# Shaping a minibinder against phosphatidylethanolamine N-methyltransferase

A phenylalanine projects from a helix of the target, phosphatidylethanolamine N-methyltransferase from Hyphomicrobiales, and meets both helices of an 83-residue minibinder. The wider site combines hydrophobic helix faces, several charged side chains and a leucine-bearing loop.

Target sequence: MTGNSQALDENAVRRAYARWARFYDAVVGPVTDVGRAAAVAAVNALARKHVDTHGGDEPMSVLEVGVGSGLSLPGYARTTRITGIDLSTDMLDLARCRVSERALGHVAALEEMDAGALTFDTGRFDCAVAMYVMSVAPNPEAVLDELARITRPGGEVVIVNHFAKADGWVLWFERKLERVAALIGWHPAFGRERVLNHPDLELVMEKPLGLLRIFTLMRFRRRTTDATS

Starting binder sequence: GLSKEEQIEKLEYDYMLYEDTMLILFVLKIEEYMDKMAAAADSGDEEEEEKILDDNVEEMERLQEIKRKRKREYEREIAEVRQ

Modelled complex:
């Protein structure tokens, strides 16, 4: 049965989303790949420690803010329980398609939400992840506050962002990167000090990535507040 | 001869260099796409816009596959040294 008008509209919409998803993956994927891989690897290392401590029955709960089209989601260990959020319903639709097509059973939820105003309870997650989010957020300090708040004491916040200042030849390349970033909504001029001063977060690792050091991975520990004071 | 640790460090350095080179290539290809798309948009040629989009996506997917193959090779090389 050739579909009625509604069925044809749904097929056209599905094809448009498939084409747009392919474009987004082809543009955003290559540029963000090294940082995304590093962040996912860090989360997976934490997940292994979590299994060692709690046994295999309790997956490590992870919030990824700015999940976008979900390029990170297949890489997370199946011993994690991922919640993803983004402001763009179009991006989340792509992420939902990826979850369905790849049968990503470790992805518990994908929700529309402002990273600066999360609706989750304090301490809800074992780990929070922000990949390429801080430099595009209108108020990155509010995002950092929320990441710290929703991460349990002793849990970790993982951030990947561009912080490097370029000179010479690297400056030429950074100008190219800024043009590309503008295409996908990034504005990468962002000082690392803006993530280093949160009172509830302790920097435990900072790793520039690649030889160009364009992107940096940072891991923070949420300070414990449960001392008997 | 290089120790196992030194062999791993060399493999890691070589792969980091490869990754940065690919990043540069991807950015340049996307910028080329942006320049072509801007020109087509100025002329209002929607068929050309669609062709430029499709050509760029296909080329980027090809380059990504080449990168994935190199990554698998790198992972095999690391595993063989650690063996």

All structures and binding changes here come from a computational model that assesses predicted interfaces, and none is measured. Each round makes one swap in the best design so far and is compared with that design.

## The arginine rim and the leucine loop

Q: Round 1 makes the swap E58→L in the binder's second helix. What comes of trading an acid for a hydrophobic side chain?

A: Predicted affinity is about the same, so E58 stays. Glutamate and leucine both only graze target R22. Elsewhere, binder L28 loses its packing against target K176, and binder E61 its packing against target R22, with no clear net cost. Position 58 seems too peripheral for leucine to bury much surface.

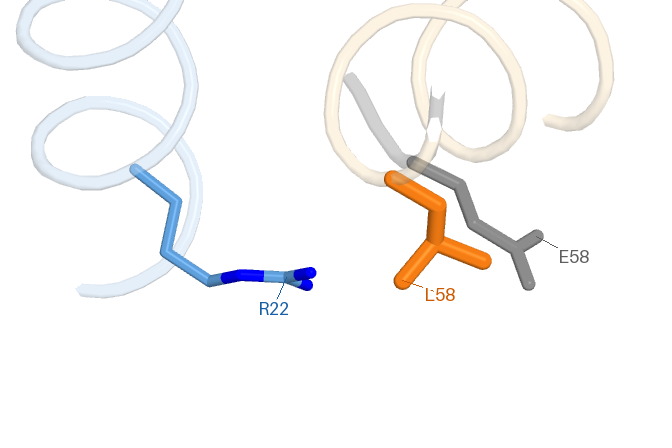
E58→L is shown beside target R22, with the old side chain in gray, the new one in orange and the target in blue. Each close-up shows one of several predicted models, with close polar atoms joined by dashes; some don't hold up in repeat predictions, and the text doesn't count them.

Q: Round 2 puts an aromatic ring into the first helix with M16→Y. How does the design fare?

A: Computed binding goes down sharply, and M16 is kept. Methionine lies against G210 and L211 in the target's loop, whereas tyrosine holds only G210. The binder's other helix feels the change too: M60 moves from target P30 to target V27, and E61 stops resting on target R22.

A flexible methionine can follow the contour of a loop. The bulky, rigid ring probably fits less well and nudges the binder out of place.

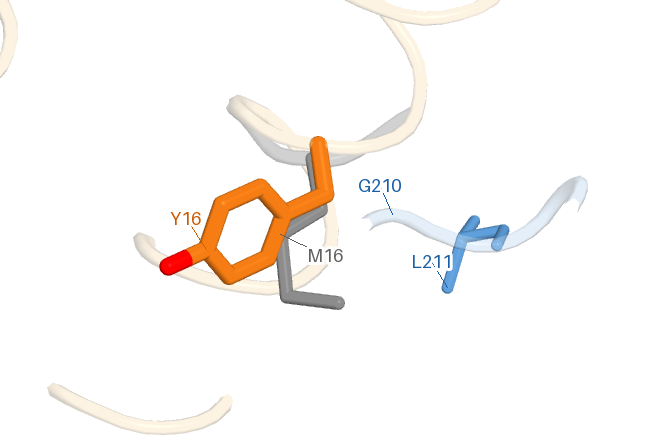
M16→Y is shown with target G210 and L211.

## The hydrophobic middle of the first helix

Q: In round 3, the binder's first helix takes V27→A. What does the smaller side chain do?

A: Predicted affinity decreases, so the valine remains. Binder V27 nestles against target F173, K176 and L177, while alanine only brushes target V31, L177 and V180. Its neighbors rearrange as well. Binder L23 leaves target F173 for I214 and F215, binder L28 and E31 lose their packing with target K176, and E31 settles against target L177.

The likely explanation is that valine's branched side chain fills a hydrophobic space that alanine leaves partly empty.

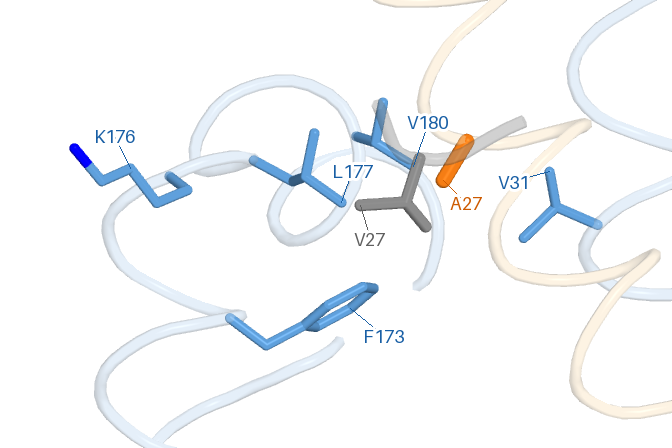
Binder V27→A is shown among target V31, F173, K176, L177 and V180.

Q: Round 4 tries L23→Y, one turn earlier on the same helix. Which way does the prediction go?

A: The variant is a poorer predicted binder, and L23 stays. Leucine touches target V31 and F173. Tyrosine keeps both and also reaches target I214 and F215, while binder E61 loses its packing against target R22.

Touching more of the target need not mean fitting it better. The ring may crowd this spot, or its hydroxyl may be costly to bury among nonpolar groups, but the contacts alone do not settle the cause.

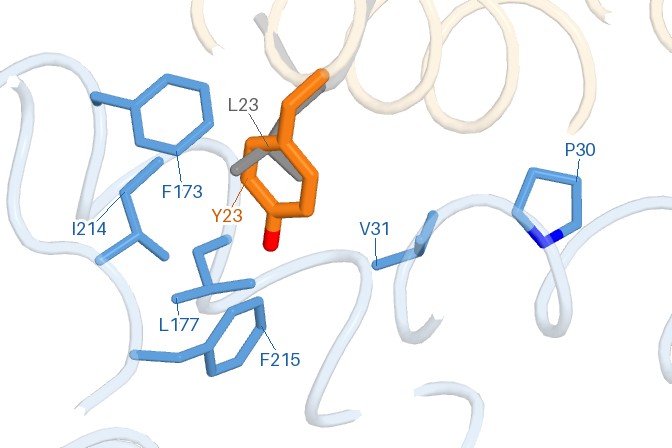
L23→Y is shown with target P30, V31, F173, L177, I214 and F215.

## The second helix beside target F23

Q: Round 5 replaces a hydrophobic residue in the second helix with a polar one, L53→Q. What follows?

A: Predicted affinity is higher, and Q53 becomes part of the best design so far. Leucine and glutamine both lean on target F23, and no other contact changes, so the contacts do not explain the gain. One possibility is that this position is partly exposed, letting glutamine lay its methylene groups on the ring while its amide faces water.

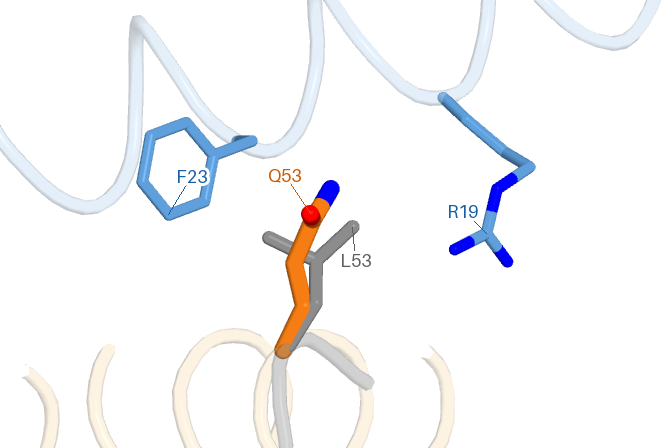
L53→Q is shown with target R19 and F23.

Q: Round 6 changes the same position with Q53→I. How does isoleucine compare with glutamine?

A: Computed binding goes down, so Q53 is retained. Isoleucine gives up the contact with target F23 and only skims target R22. The salt bridge from binder D54 to target R19 disappears, as does the packing of binder L28 with target W172 and of binder E61 with target R22.

Leucine and glutamine both reach F23, and neither branches at the beta carbon. Isoleucine does, which may make its shape unsuitable here even though it is hydrophobic like leucine.

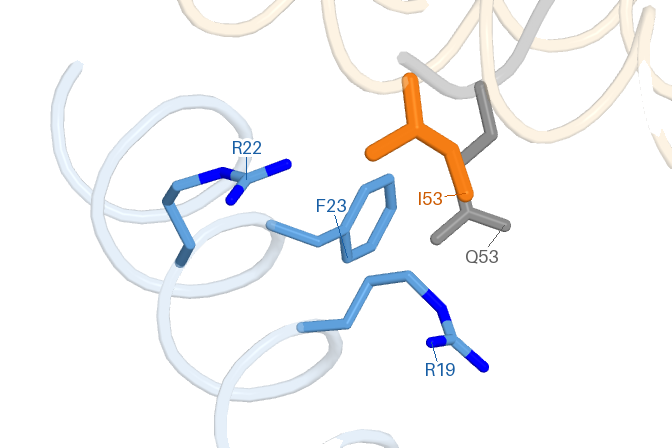
Q53→I is shown with target R19, R22 and F23.

Q: One turn farther along the second helix, round 7 introduces N56→F. What is the effect?

A: Predicted affinity increases, and F56 joins Q53 in the best design so far. Asparagine hardly reaches target F23 and V27, whereas phenylalanine sits firmly against both. The salt bridge between binder E50 and target R19 is lost along the way.

An aromatic ring and a valine offer little to a short polar amide. A large nonpolar side chain can shield them from water, which probably accounts for the gain.

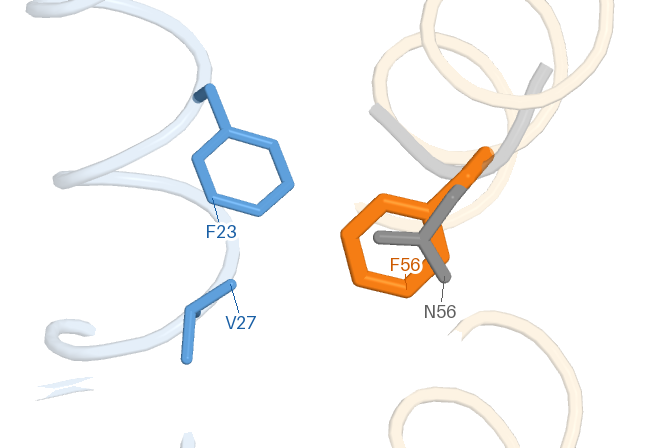
N56→F is shown with target F23 and V27.

## The edges of the site and the binder's outer surface

Q: Round 8 returns to the first helix with M16→A. What happens when the methionine is trimmed?

A: Computed binding holds roughly steady, and M16 stays. Alanine keeps the contact with target L211 but not the one with G210. Taken with round 2, this suggests that methionine's length contributes little, and that the position accepts a small residue far more readily than a bulky ring.

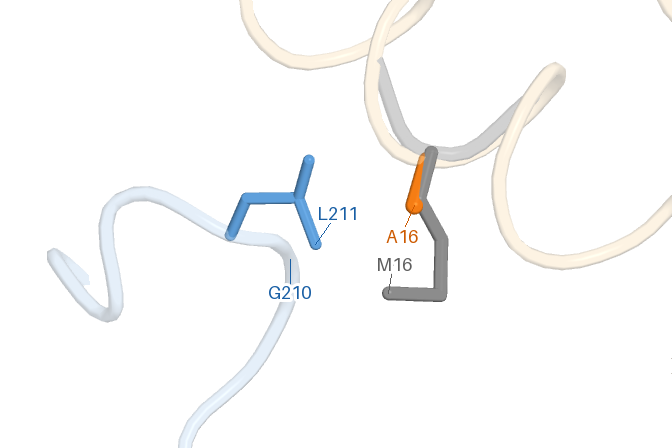
M16→A is shown with target G210 and L211.

Q: Round 9 exchanges one positive residue for another near the binder's C-terminus, R82→K. How does the prediction respond?

A: Predicted affinity is essentially unchanged, so R82 remains. Neither side chain makes a lasting contact with the target. Since the charge is also preserved, the interface presumably has little to respond to.

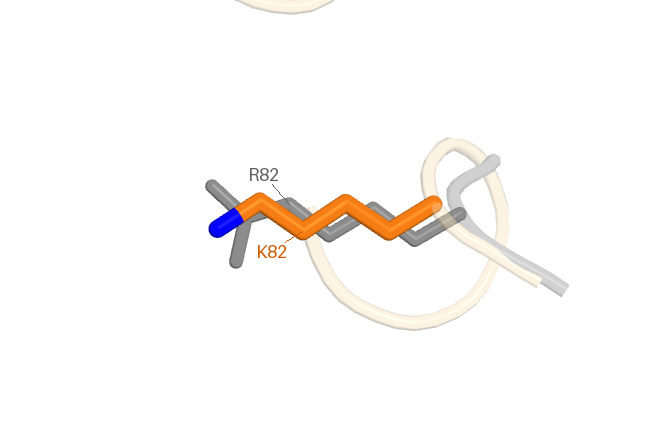
R82→K is shown with no target residue close enough to draw.

Q: In round 10, E58→D shortens an acidic side chain on the second helix. What is the result?

A: The variant is about as good a predicted binder as before, and the swap is not adopted. Aspartate forms a salt bridge with target R22, which glutamate only grazes. A charge pair at the rim often yields little, because both partners give up favorable contact with water. That may apply here, where glutamate, leucine and aspartate all behave much alike.

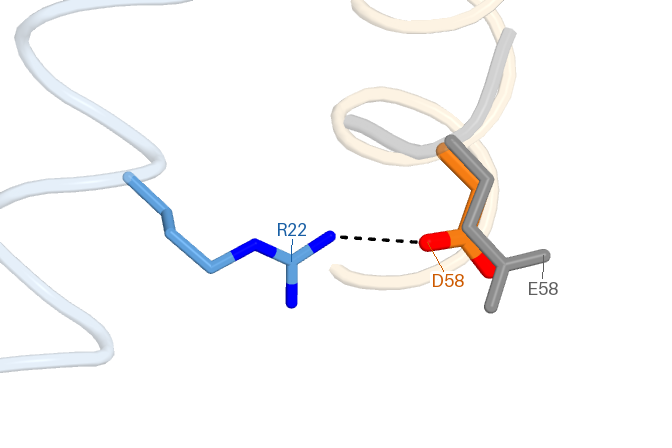
E58→D is shown with target R22.

Q: Round 11 reverses a charge on the second helix with E75→K. Where does that leave the design?

A: There is no clear change in computed binding, and E75 is kept. Neither glutamate nor lysine steadily engages the target from this position. The charge is probably too far from the site for its sign to matter.

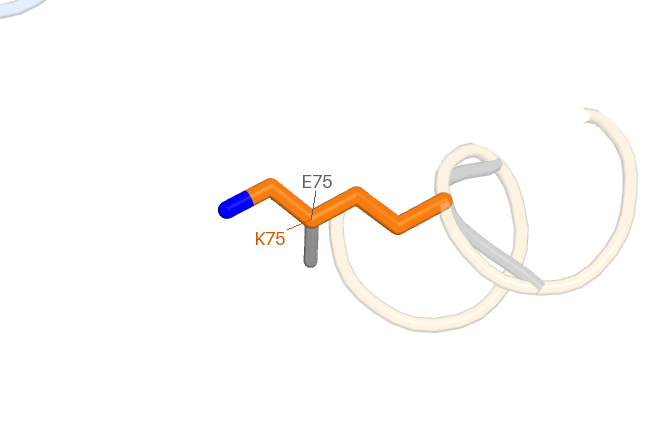
E75→K is shown with no target residue near enough to appear.

Q: Round 12 adds a charge to the first helix through M37→K. What does it do to predicted affinity?

A: Predicted affinity stays about level, so M37 remains. Neither residue holds a contact with the target. Elsewhere, the salt bridge from binder E50 to target R19 returns without evident benefit. Its loss in round 7 does not prevent a gain either, so this pair appears to be dispensable.

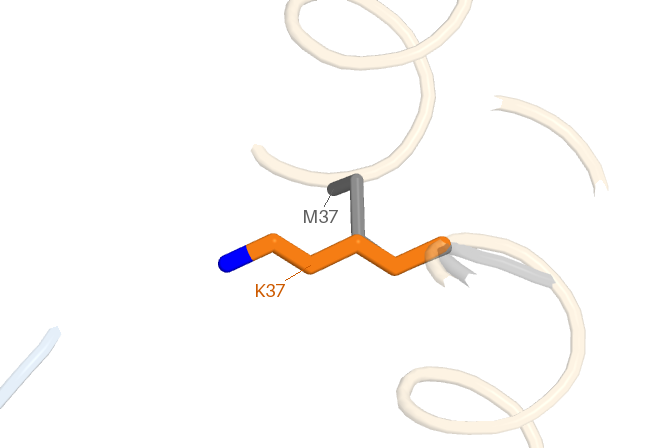
M37→K is shown with no target residue within drawing range.

Q: Round 13 removes an aromatic ring early in the first helix with Y13→A. How does the variant compare?

A: Computed binding is much the same, and the best design so far keeps Y13. Tyrosine rests against target L211, while alanine has no stable contact. Binder M16, L17 and D20 also cover L211, which may be why the ring can go at so little cost.

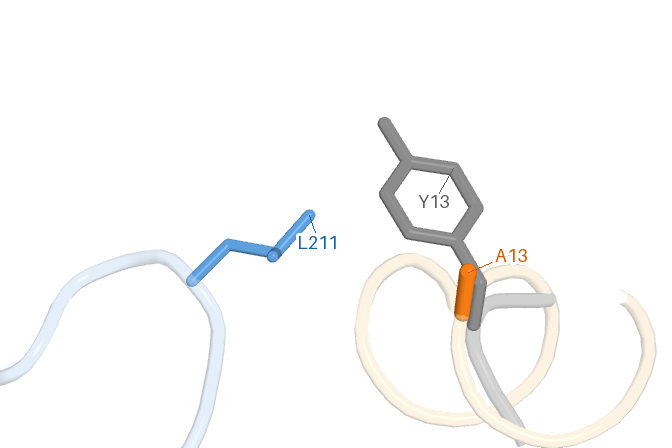
Y13→A is shown with target L211.

Q: Round 14 places an aromatic ring in the second helix with E50→Y. What comes of it?

A: Predicted affinity hardly moves, and E50 stays. In the best design so far, this glutamate makes only glancing contact with target R19. Tyrosine lies against that arginine and adds a backbone hydrogen bond with it. As in round 10, a new interaction with a flexible arginine brings no clear reward, perhaps because fixing it in place and displacing water offset the benefit.

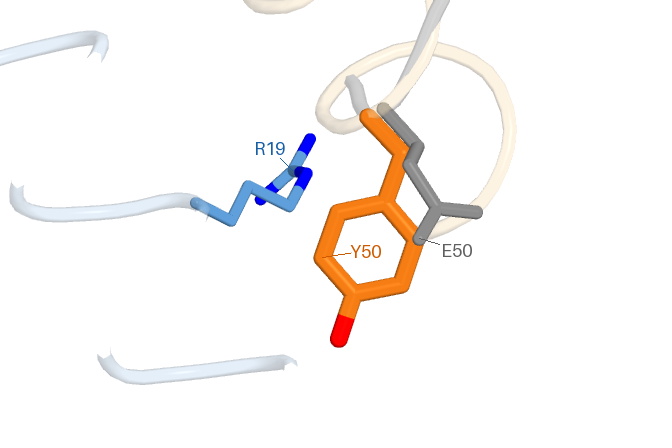
E50→Y is shown with target R19.

## The surface around target P30 and V31

Q: Round 15 puts an acid into the first helix with L23→E. How does the design respond?

A: Predicted affinity is lower, so L23 is retained. Glutamate still touches target V31 but loses leucine's contact with target F173. Binder E19 also ceases to sit near the like charge of target D33, but any relief is evidently too small to compensate.

Burying a charge among hydrophobic residues is usually costly. Together with the tyrosine of round 4, this points to a preference for a medium-sized, fully nonpolar side chain.

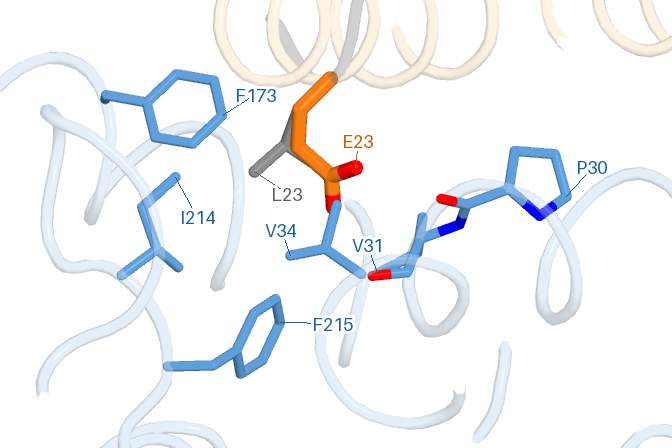
L23→E is shown with target P30, V31, V34, F173, I214 and F215.

Q: Round 16 shortens a side chain in the second helix with M60→A. What is the outcome?

A: The variant is a poorer predicted binder, and M60 stays. Methionine spans target A26 and P30, while alanine reaches only A26. Binder F56 picks up target A26, binder Q64 gains a hydrogen bond to target D33, and binder E19 is no longer close to that aspartate. These adjustments apparently cannot replace the hydrophobic cover that methionine gives the proline ring.

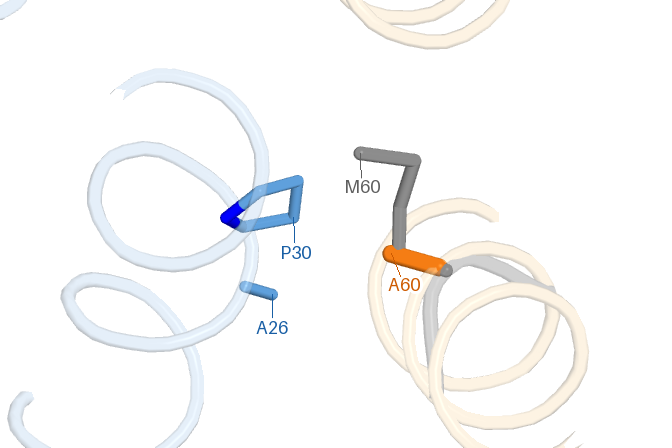
M60→A is shown with target A26 and P30.

## The whole interface

The best design overall comes from round 7 and carries L53→Q and N56→F. Its predicted affinity is far higher than that of the starting binder, and its interface is modelled with confidence.

Final binder sequence: GLSKEEQIEKLEYDYMLYEDTMLILFVLKIEEYMDKMAAAADSGDEEEEEKIQDDFVEEMERLQEIKRKRKREYEREIAEVRQ

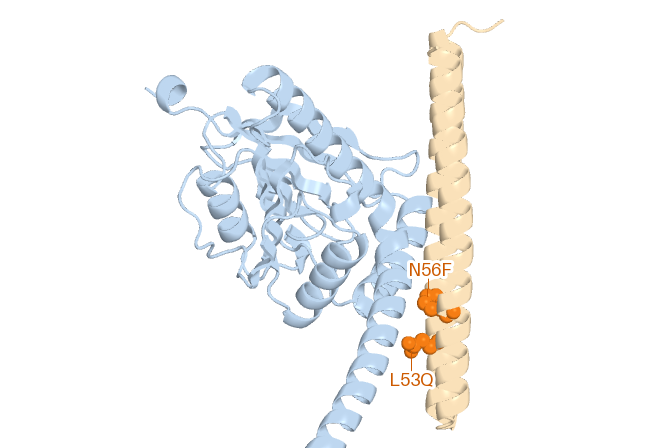
The final complex is shown with the target in pale blue, the binder in pale orange and the side chains from L53→Q and N56→F as orange spheres.

The predictions favor a closely fitted hydrophobic face across both binder helices. On the first, that means leucine at position 23 against target V31 and F173, and valine at position 27 against target F173, K176 and L177. On the second, it means a large nonpolar ring at position 56 against target F23 and V27, and a side chain at position 60 long enough to reach target P30. Beside them, position 53 does best with glutamine among the residues tried.

The model also holds polar contacts that no swap tests directly. Binder D20 hydrogen-bonds to the backbone of target L211 and L212, and binder E31 forms salt bridges with target K176 and R179. Binder D35, D54, E61 and K67 pair with target R179, R19, R22 and D33, respectively. The swaps tried at binder positions 13, 37, 50, 58, 75 and 82 make little predicted difference, even when they add a contact.

In the binder, the predictions argue against a bulky ring at position 16, tyrosine or an acid at 23, isoleucine at 53, and trimming 27 or 60 to alanine. They favor covering the target's nonpolar helix surfaces with side chains of matching size over adding contacts to the arginines at the rim.